# A nanobody against a putative quinol monooxygenase

The surface this nanobody covers is a largely hydrophobic helical stretch, the loop that follows it, and a loop near the target's N-terminus. The target is a putative quinol monooxygenase from an unclassified Mesorhizobium. All structures and binding outcomes here come from computation, not from experiment.

Target: MSTRVVDSQFPQASPWGAQGYALIVKLHAVAGMENALERLLMSVVEPTRAEPGCVFYQLNRDIVNPGIFHFYEVYKNRDAFLAHLATPYIRTLLIALQPYLAMDNEMVFLSPCGAMHA

Starting nanobody: QVQLVESGGGSVQAGGSLRLSCAASGSTISDYVLAWFRQAPGKGREGVAVIGETTFYYDAVKGRFTISQDNAKNTLYLQMNSLKPEDTAMYYCAAVRKEDVTNYSNLRGLLKYWGQGTQVTVSS

Structure prediction before any mutation:
């Protein structure tokens, strides 16, 4: 499977011009695995923030449903997001997540409105 | 299409060691992310270790188990040291092509290829 085929899974960047390609990723932990999932997800935060195309990357635990996690992620553009997915640590993460996930991840793709706050 | 066959299981006393092998055929394992999983009777399948460009060990085995691969022999290994009775399980190797790891439409089903398993029994 080439990266060209995988690219169809992710919406094109908006043509009307906000600078960035953002998303929220929702992850559902299997009961009893919440802390182990958090540790695993935290292991990719520093490497991701060091990527030249990463603008913002924050793991959050849902206040009401503590077995739910939300990543808020912003990349310079869609290609930067795709480059993030191709890194060795994300490829390993996606497999290592398998025992911790109660369901497939949910993603909402976003175009930032106006200028990004630094 | 890769086929995977595990071997090297057996019975051992607590504190002992075993080395599991997973022989692959039909494809070159260097193109895959590979993993070991295990399942004890009456329990769900749980992760042991993952190897691709980097490695990952699940908490229960960190510092005791080592995952490795020999591309020339097309074989995945699991070195298991300091074995405990809690390690008793059927051990499975599993694989997914590296290029397929980014398939987010079926994330939990990414590990498509599985061996039949090899039994490890650790007695007190």
């Amino acid at each position: 499977m080439s990266t060209r085929v995988v690219d169809s899974q992710f919406p094109q960047a908006s043509p009307w011009g906000a600078q960035g390609y953002a998303l929220i990723v929702k992850l559902h932990a299997v009961a009893g695995m919440e802390n182990a999932l958090e540790r695993l997800l935290m292991s990719v935060v520093e490497p991701t923030r060091a990527e030249p195309g990463c603008v913002f990357y924050q793991l959050n635990r849902d206040i009401v449903n503590p077995g739910i996690f939300h990543f808020y992620e912003v990349y310079k553009n869609r290609d930067a997001f795709l480059a993030h997915l191709a890194t060795p640590y994300i490829r390993t993460l996606l497999i290592a997540l398998q025992p911790y996930l109660a369901m497939d991840n949910e993603m909402v793709f976003l175009s930032p409105c106006g200028a990004m706050h630094a | 299409q890769v086929q995977l066959v595990e071997s090297g299981g057996g019975s051992v006393q607590a504190g002992g060691s075993l080395r599991l092998s997973c022989a692959a055929s039909g494809s070159t394992i260097s193109d895959y992310v590979l993993a070991w999983f295990r399942q004890a009777p009456g329990k769900g399948r749980e992760g042991v270790a993952v190897i691709g460009e980097t490695t990952f060990y699940y908490d229960a085995v960190k510092g005791r188990f080592t995952i490795s691969q020999d591309n020339a022999k097309n074989t995945l290994y699991l070195q298991m040291n300091s074995l405990k009775p809690e390690d008793t399980a059927m051990y499975y190797c599993a694989a997914v092509r590296k290029e397929d790891v980014t398939n987010y439409s079926n994330l939990r089903g990414l590990l498509k290829y599985w061996g039949q398993g090899t039994q490890v029994t650790v007695s007190s």

Numbering runs sequentially along each chain, not by an antibody scheme. Substitutions are always in the binder, and each variant is made from, and compared with, the best design so far.

## CDR3 beside the target helix

What does Asp100Gly/Leu110Gln do? Asp100 has no lasting target contact, while Leu110 rests against target Ile95.

Prediction: The pair is very damaging, and the starting design stays. The variant has no reliable pose. Glycine may loosen the loop and glutamine may weaken a hydrophobic contact, but their effects cannot be separated.

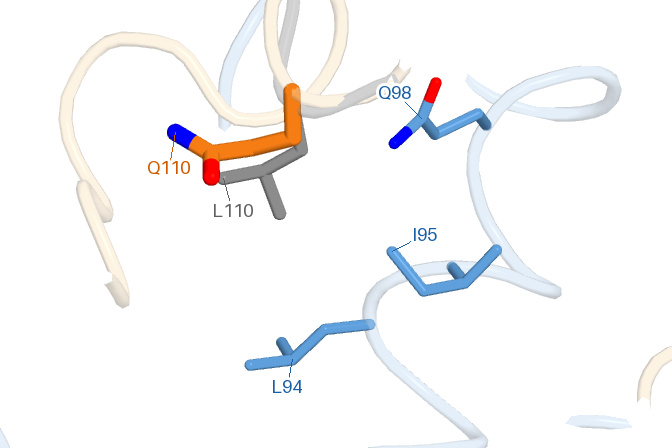
Leu110Gln near target Leu94, Ile95 and Gln98, with the old side chain gray, the new one orange and target residues blue. Throughout, dashed lines are the polar contacts of just the one model drawn; the discussion ignores those that don't recur across predictions.

Leu111 also lies against target Ile95. How does Leu111Glu fare?

Prediction: It comes out behind and is dropped. The glutamate makes no persistent contact, and binder Leu110 loses Ile95 too, although binder Lys112 gains a hydrogen bond to target Gln98. A charge probably suits this hydrophobic patch poorly.

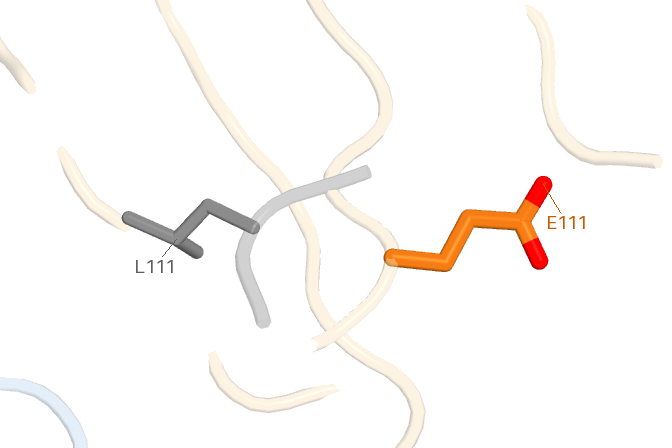
Leu111Glu, with the old binder laid onto the new pose and no target residue near enough to draw.

## The aromatic residues of CDR2

What follows from Tyr58Arg? The tyrosine covers target Ala96, Pro99 and Tyr100 and hydrogen-bonds to the Ala96 backbone.

Prediction: The variant is far inferior by the score and is discarded. No dependable pose emerges. A flexible, charged side chain probably cannot replace a ring that supplies both packing and a well-placed hydroxyl.

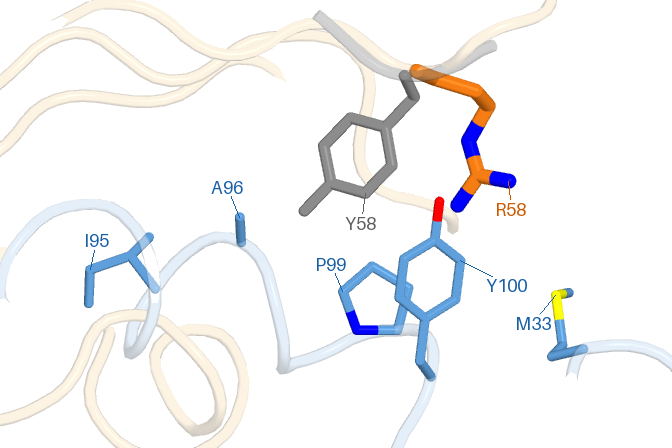
Tyr58Arg laid onto the earlier design's pose, near target Ala96, Pro99 and Tyr100.

What about Phe56Val/Tyr58Leu? This changes the same tyrosine along with Phe56, which contacts target Leu40 and Ala96.

Prediction: The pair is expected to diminish binding sharply and is not kept. The pose is again uncertain. Smaller aliphatic groups apparently fail to replace the two rings, though neither substitution can be blamed alone.

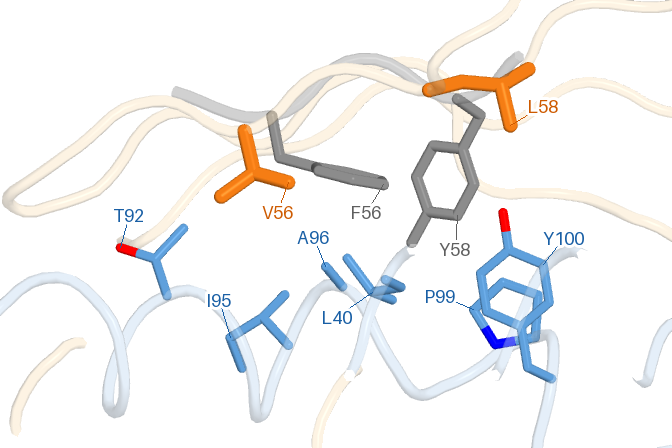
Phe56Val/Tyr58Leu near target Leu40, Ala96, Pro99 and Tyr100.

## CDR3 and the target's loops

How does Val101Ile/Asn103Lys/Ser105Pro compare? Val101 sits against target Arg91 and Leu94, Asn103 grazes target Gln9, and Ser105 makes a backbone hydrogen bond to Gln9.

Prediction: The trio is advantageous and becomes the best design so far. Ile101 additionally reaches target Ile95, while Lys103 only brushes the N-terminal loop. Pro105 meets target Phe10 and forms a backbone hydrogen bond to target Asn105. Extra packing and a stiffer loop may both help.

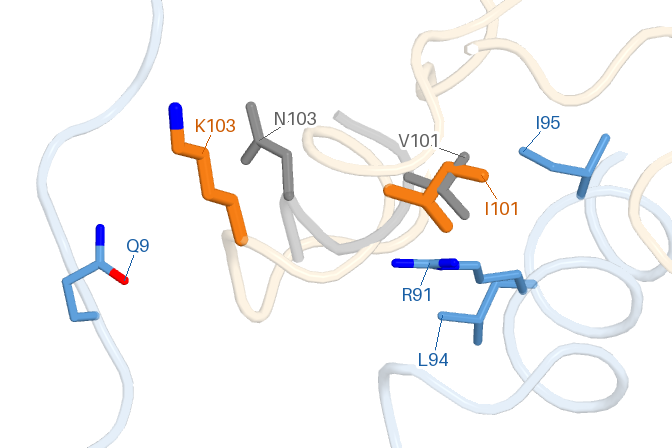
Val101Ile and Asn103Lys near target Gln9, Arg91, Leu94 and Ile95.

Binder Asn106 scarcely reaches target Asn105. Does Asn106Ser matter?

Prediction: It is tolerated, with no real change, and Asn106 stays. The serine hydrogen-bonds to target Asp104, as do the backbones of binder Leu107 and Arg108. These added bonds may merely replace bonds to water.

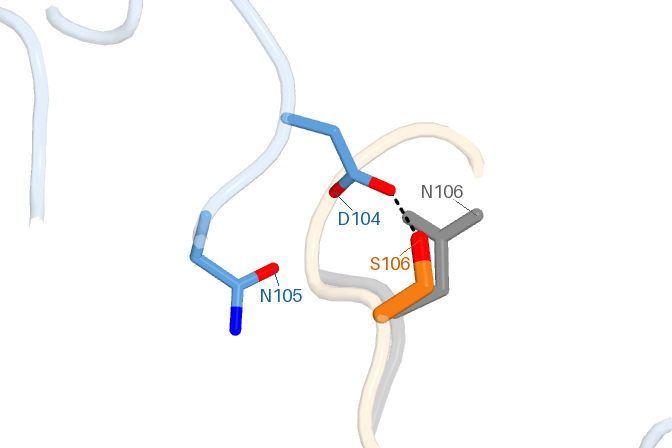
Asn106Ser near target Asp104 and Asn105.

What comes of Val50Thr/Tyr104Leu/Lys112Gln? Val50 contacts target Ile95 and Ala96, Tyr104 now only skims target Gln9 and Phe10, and Lys112 has no stable partner.

Prediction: The variant falls far behind and is set aside. Thr50 keeps Ile95 but loses Ala96, Leu104 engages target Val6 and Ser8, and Gln112 stays free. Binder Pro105 loses target Phe10. A hydroxyl against the hydrophobic helix or a shifted CDR3 could be responsible.

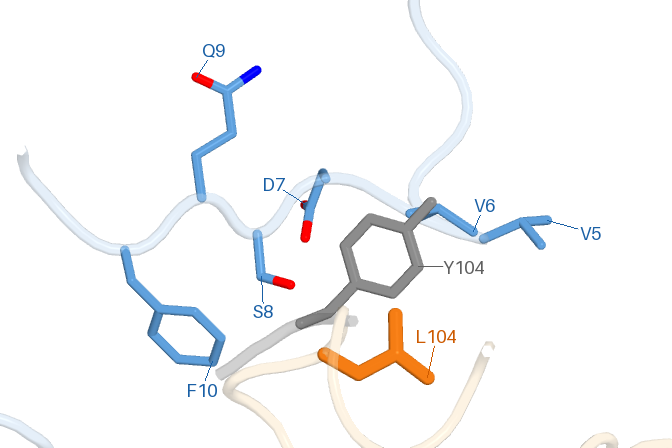
Tyr104Leu near target Val6, Ser8, Gln9 and Phe10.

## Around target Arg91

Lys98 lies against target Arg91, which is also positive. What does Lys98Gln change?

Prediction: The score is about level, so Lys98 remains. The glutamine hydrogen-bonds to Arg91, but binder Glu53 loses its salt bridge to that arginine. The gain and loss may cancel.

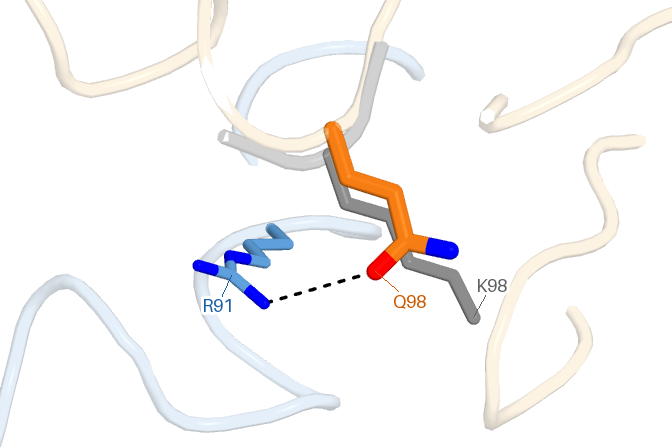
Lys98Gln beside target Arg91.

What is the effect of Gly52Asp/Thr102Val? Gly52 hardly touches target Thr92, and Thr102 leans on target Leu85.

Prediction: The pair is predicted to boost binding and is carried forward. Asp52 forms a salt bridge with target Arg91. Val102 contacts target Leu85 and Ala86 and makes a backbone hydrogen bond to target Ser8. Either improved match could outweigh the contacts lost by binder Thr54 and Ile101.

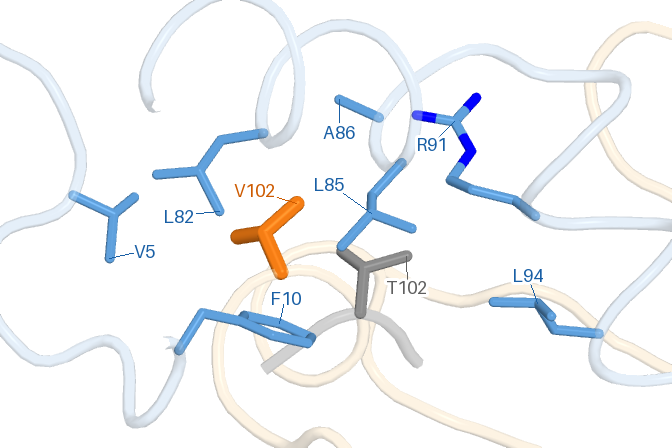
Thr102Val near target Phe10, Leu82, Leu85 and Ala86.

How does Glu53Asp/Lys103Arg fare? Glu53 contacts target Pro88 and pairs with Arg91, while Lys103 bonds backbone to backbone with target Gln9.

Prediction: The pair is neutral and is not adopted. Asp53 keeps Pro88 but loses the salt bridge. Arg103 retains the backbone bond, which needs no particular side chain, and adds a hydrogen bond to the backbone of target Asp7.

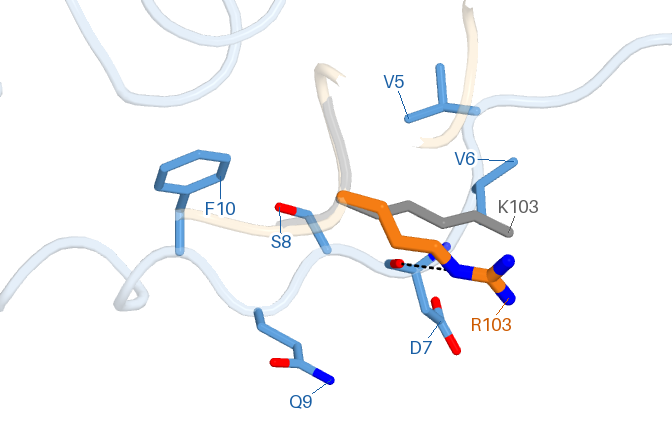
Lys103Arg near target Asp7, Ser8 and Gln9.

## Along the helix and its flanks

What happens with Tyr104Thr/Leu107Trp? Tyr104 now rests on target Gln9. Leu107 contacts target Leu94, Leu97, Leu101 and Asn105, with backbone hydrogen bonds to Gln98, Asp104 and Asn105.

Prediction: The variant comes out even, and neither substitution is kept. Thr104 merely brushes target Phe10, while Trp107 reaches target Val25, Leu27 and Met107. Lost packing at one position may offset a gain at the other.

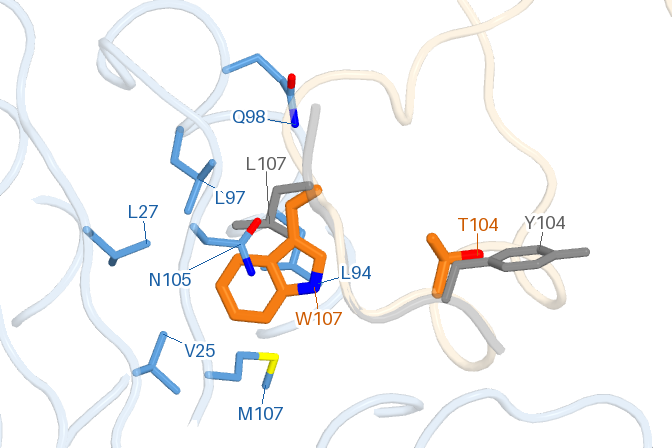
Tyr104Thr/Leu107Trp, with target Val25, Leu27, Leu94 and Met107.

Tyr58 still covers target Ala96, Pro99 and Tyr100. What does Tyr58Ala do?

Prediction: It is damaging, so the tyrosine stays. Alanine holds no lasting contact with the target. As with arginine and leucine here, the likely cost is the missing ring and its hydrogen bond.

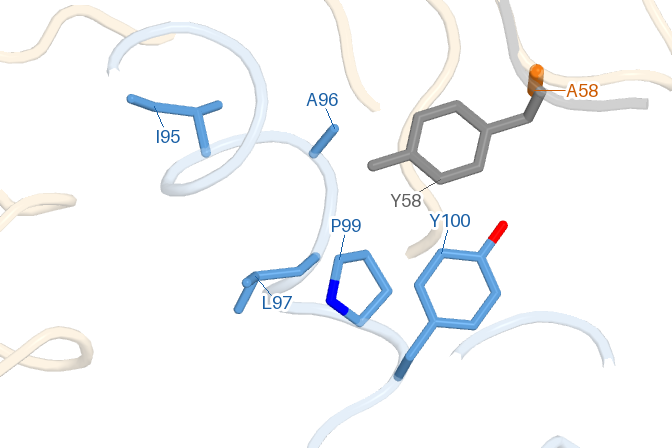
Tyr58Ala near target Ala96, Pro99 and Tyr100.

What about Glu53Leu, which replaces a residue touching target Pro88 and salt-bridged to Arg91?

Prediction: It is tolerated without gain and is not retained. Leucine still contacts Pro88. The salt bridge seems dispensable, perhaps because binder Asp52 also pairs with Arg91.

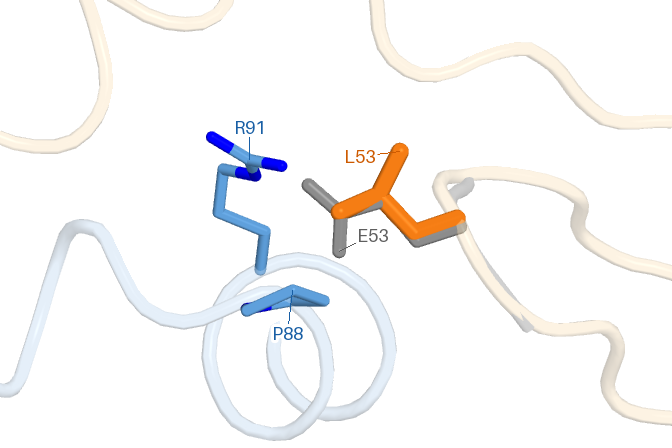
Glu53Leu near target Pro88 and Arg91.

How does Asp52Asn/Glu53Asp/Val96Tyr compare? Both acids pair with target Arg91, and Val96 sits on target Ile95.

Prediction: The trio is inferior by the score and is dropped. Asn52 hydrogen-bonds to the backbone of target Pro88, Asp53 touches Pro88, and neither forms a salt bridge. Tyr96 contacts Arg91 and Ile95 and bonds to the Arg91 backbone, while binder Val102 loses target Leu85 and Ala86. Losing both bridges, or the tyrosine's bulk, could explain the decline.

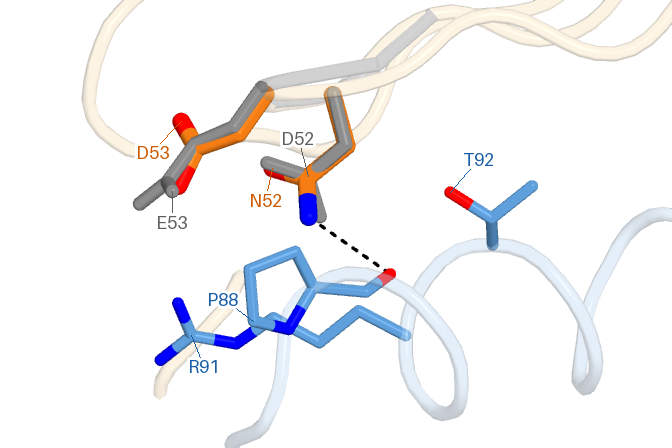
Asp52Asn and Glu53Asp near target Pro88, Arg91 and Thr92.

What does Thr54Ile/Tyr104Asn/Asn106Ser bring? Thr54 grazes target Thr92, Tyr104 rests on target Gln9, and Asn106 hydrogen-bonds to target Asp104.

Prediction: The score hardly moves, and the best design so far stands. Ile54 gains packing against target Pro88, Tyr89 and Thr92, Asn104 only skims Gln9 and Phe10, and Ser106 keeps the hydrogen bond. Gains and losses may balance.

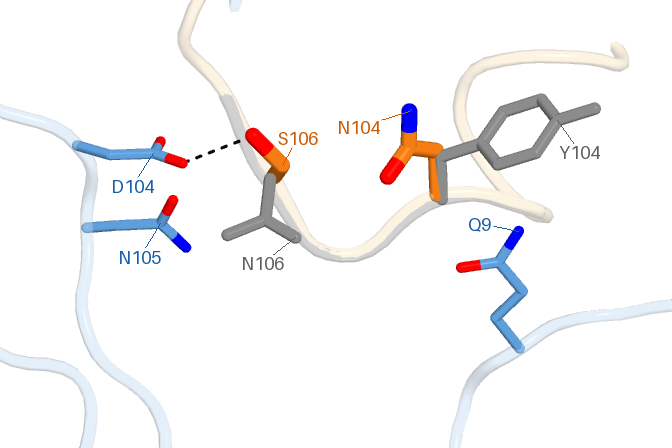
Tyr104Asn and Asn106Ser near target Gln9, Asp104 and Asn105.

And Leu107Trp alone? The leucine lies among target Leu94, Leu97, Leu101 and Asn105.

Prediction: It comes out ahead and is kept. Tryptophan gives up Leu101 but adds target Val25, Leu27 and Met107, and binder Arg108 gains a salt bridge to target Asp104. The large ring probably fills a hydrophobic pocket more completely. The earlier even result suggests that Tyr104Thr masked this benefit.

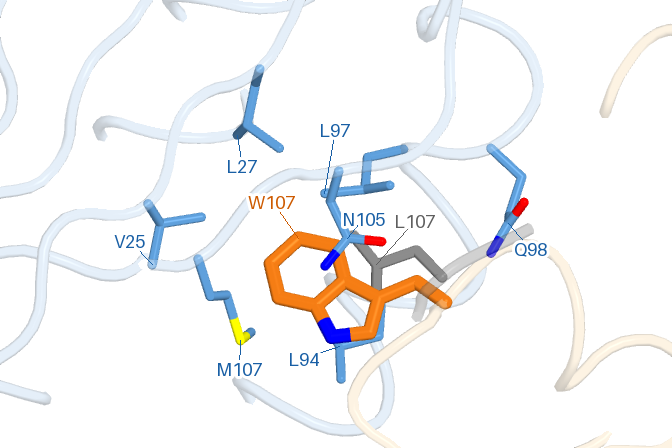
Leu107Trp among target Val25, Leu27, Leu94, Leu97 and Met107.

## What this target wants from a binder

The best design overall carries Gly52Asp/Val101Ile/Thr102Val/Asn103Lys/Ser105Pro/Leu107Trp. It is far superior to the start by the score, and its interface is predicted with confidence.

Final nanobody: QVQLVESGGGSVQAGGSLRLSCAASGSTISDYVLAWFRQAPGKGREGVAVIDETTFYYDAVKGRFTISQDNAKNTLYLQMNSLKPEDTAMYYCAAVRKEDIVKYPNWRGLLKYWGQGTQVTVSS

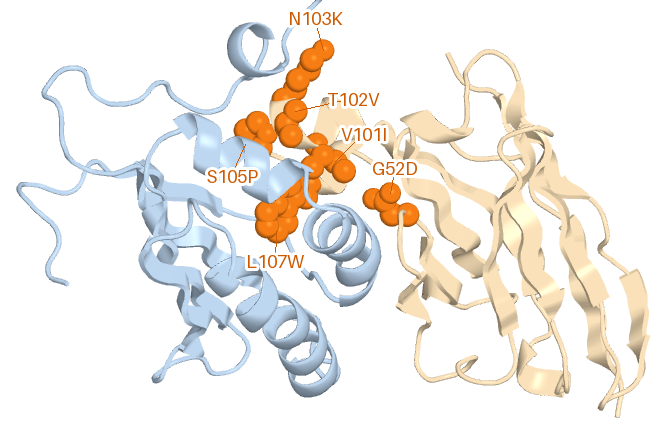
The final complex, with the target pale blue, the binder pale orange and side chains that differ from the start as orange spheres.

The predictions favor two aromatic anchors, each supported by single substitutions: binder Tyr58 over target Ala96, Pro99 and Tyr100, and binder Trp107 between the target's helix and strands. They also favor hydrophobic side chains along the helix, including binder Leu111 and, less certainly, Val50, Phe56 and Leu110.

Combined substitutions support an acid at binder position 52 facing target Arg91, aliphatic residues at 101 and 102 near target Leu85, and proline at 105 against target Phe10. Binder positions 53, 98, 103 and 106 appear more forgiving, and Tyr104 is probably worth keeping.

The predictions argue against replacing the CDR2 rings, putting a charge at binder position 111, or leaving target Arg91 without an acidic partner. Extra hydrogen bonds alone are no assurance of a better design.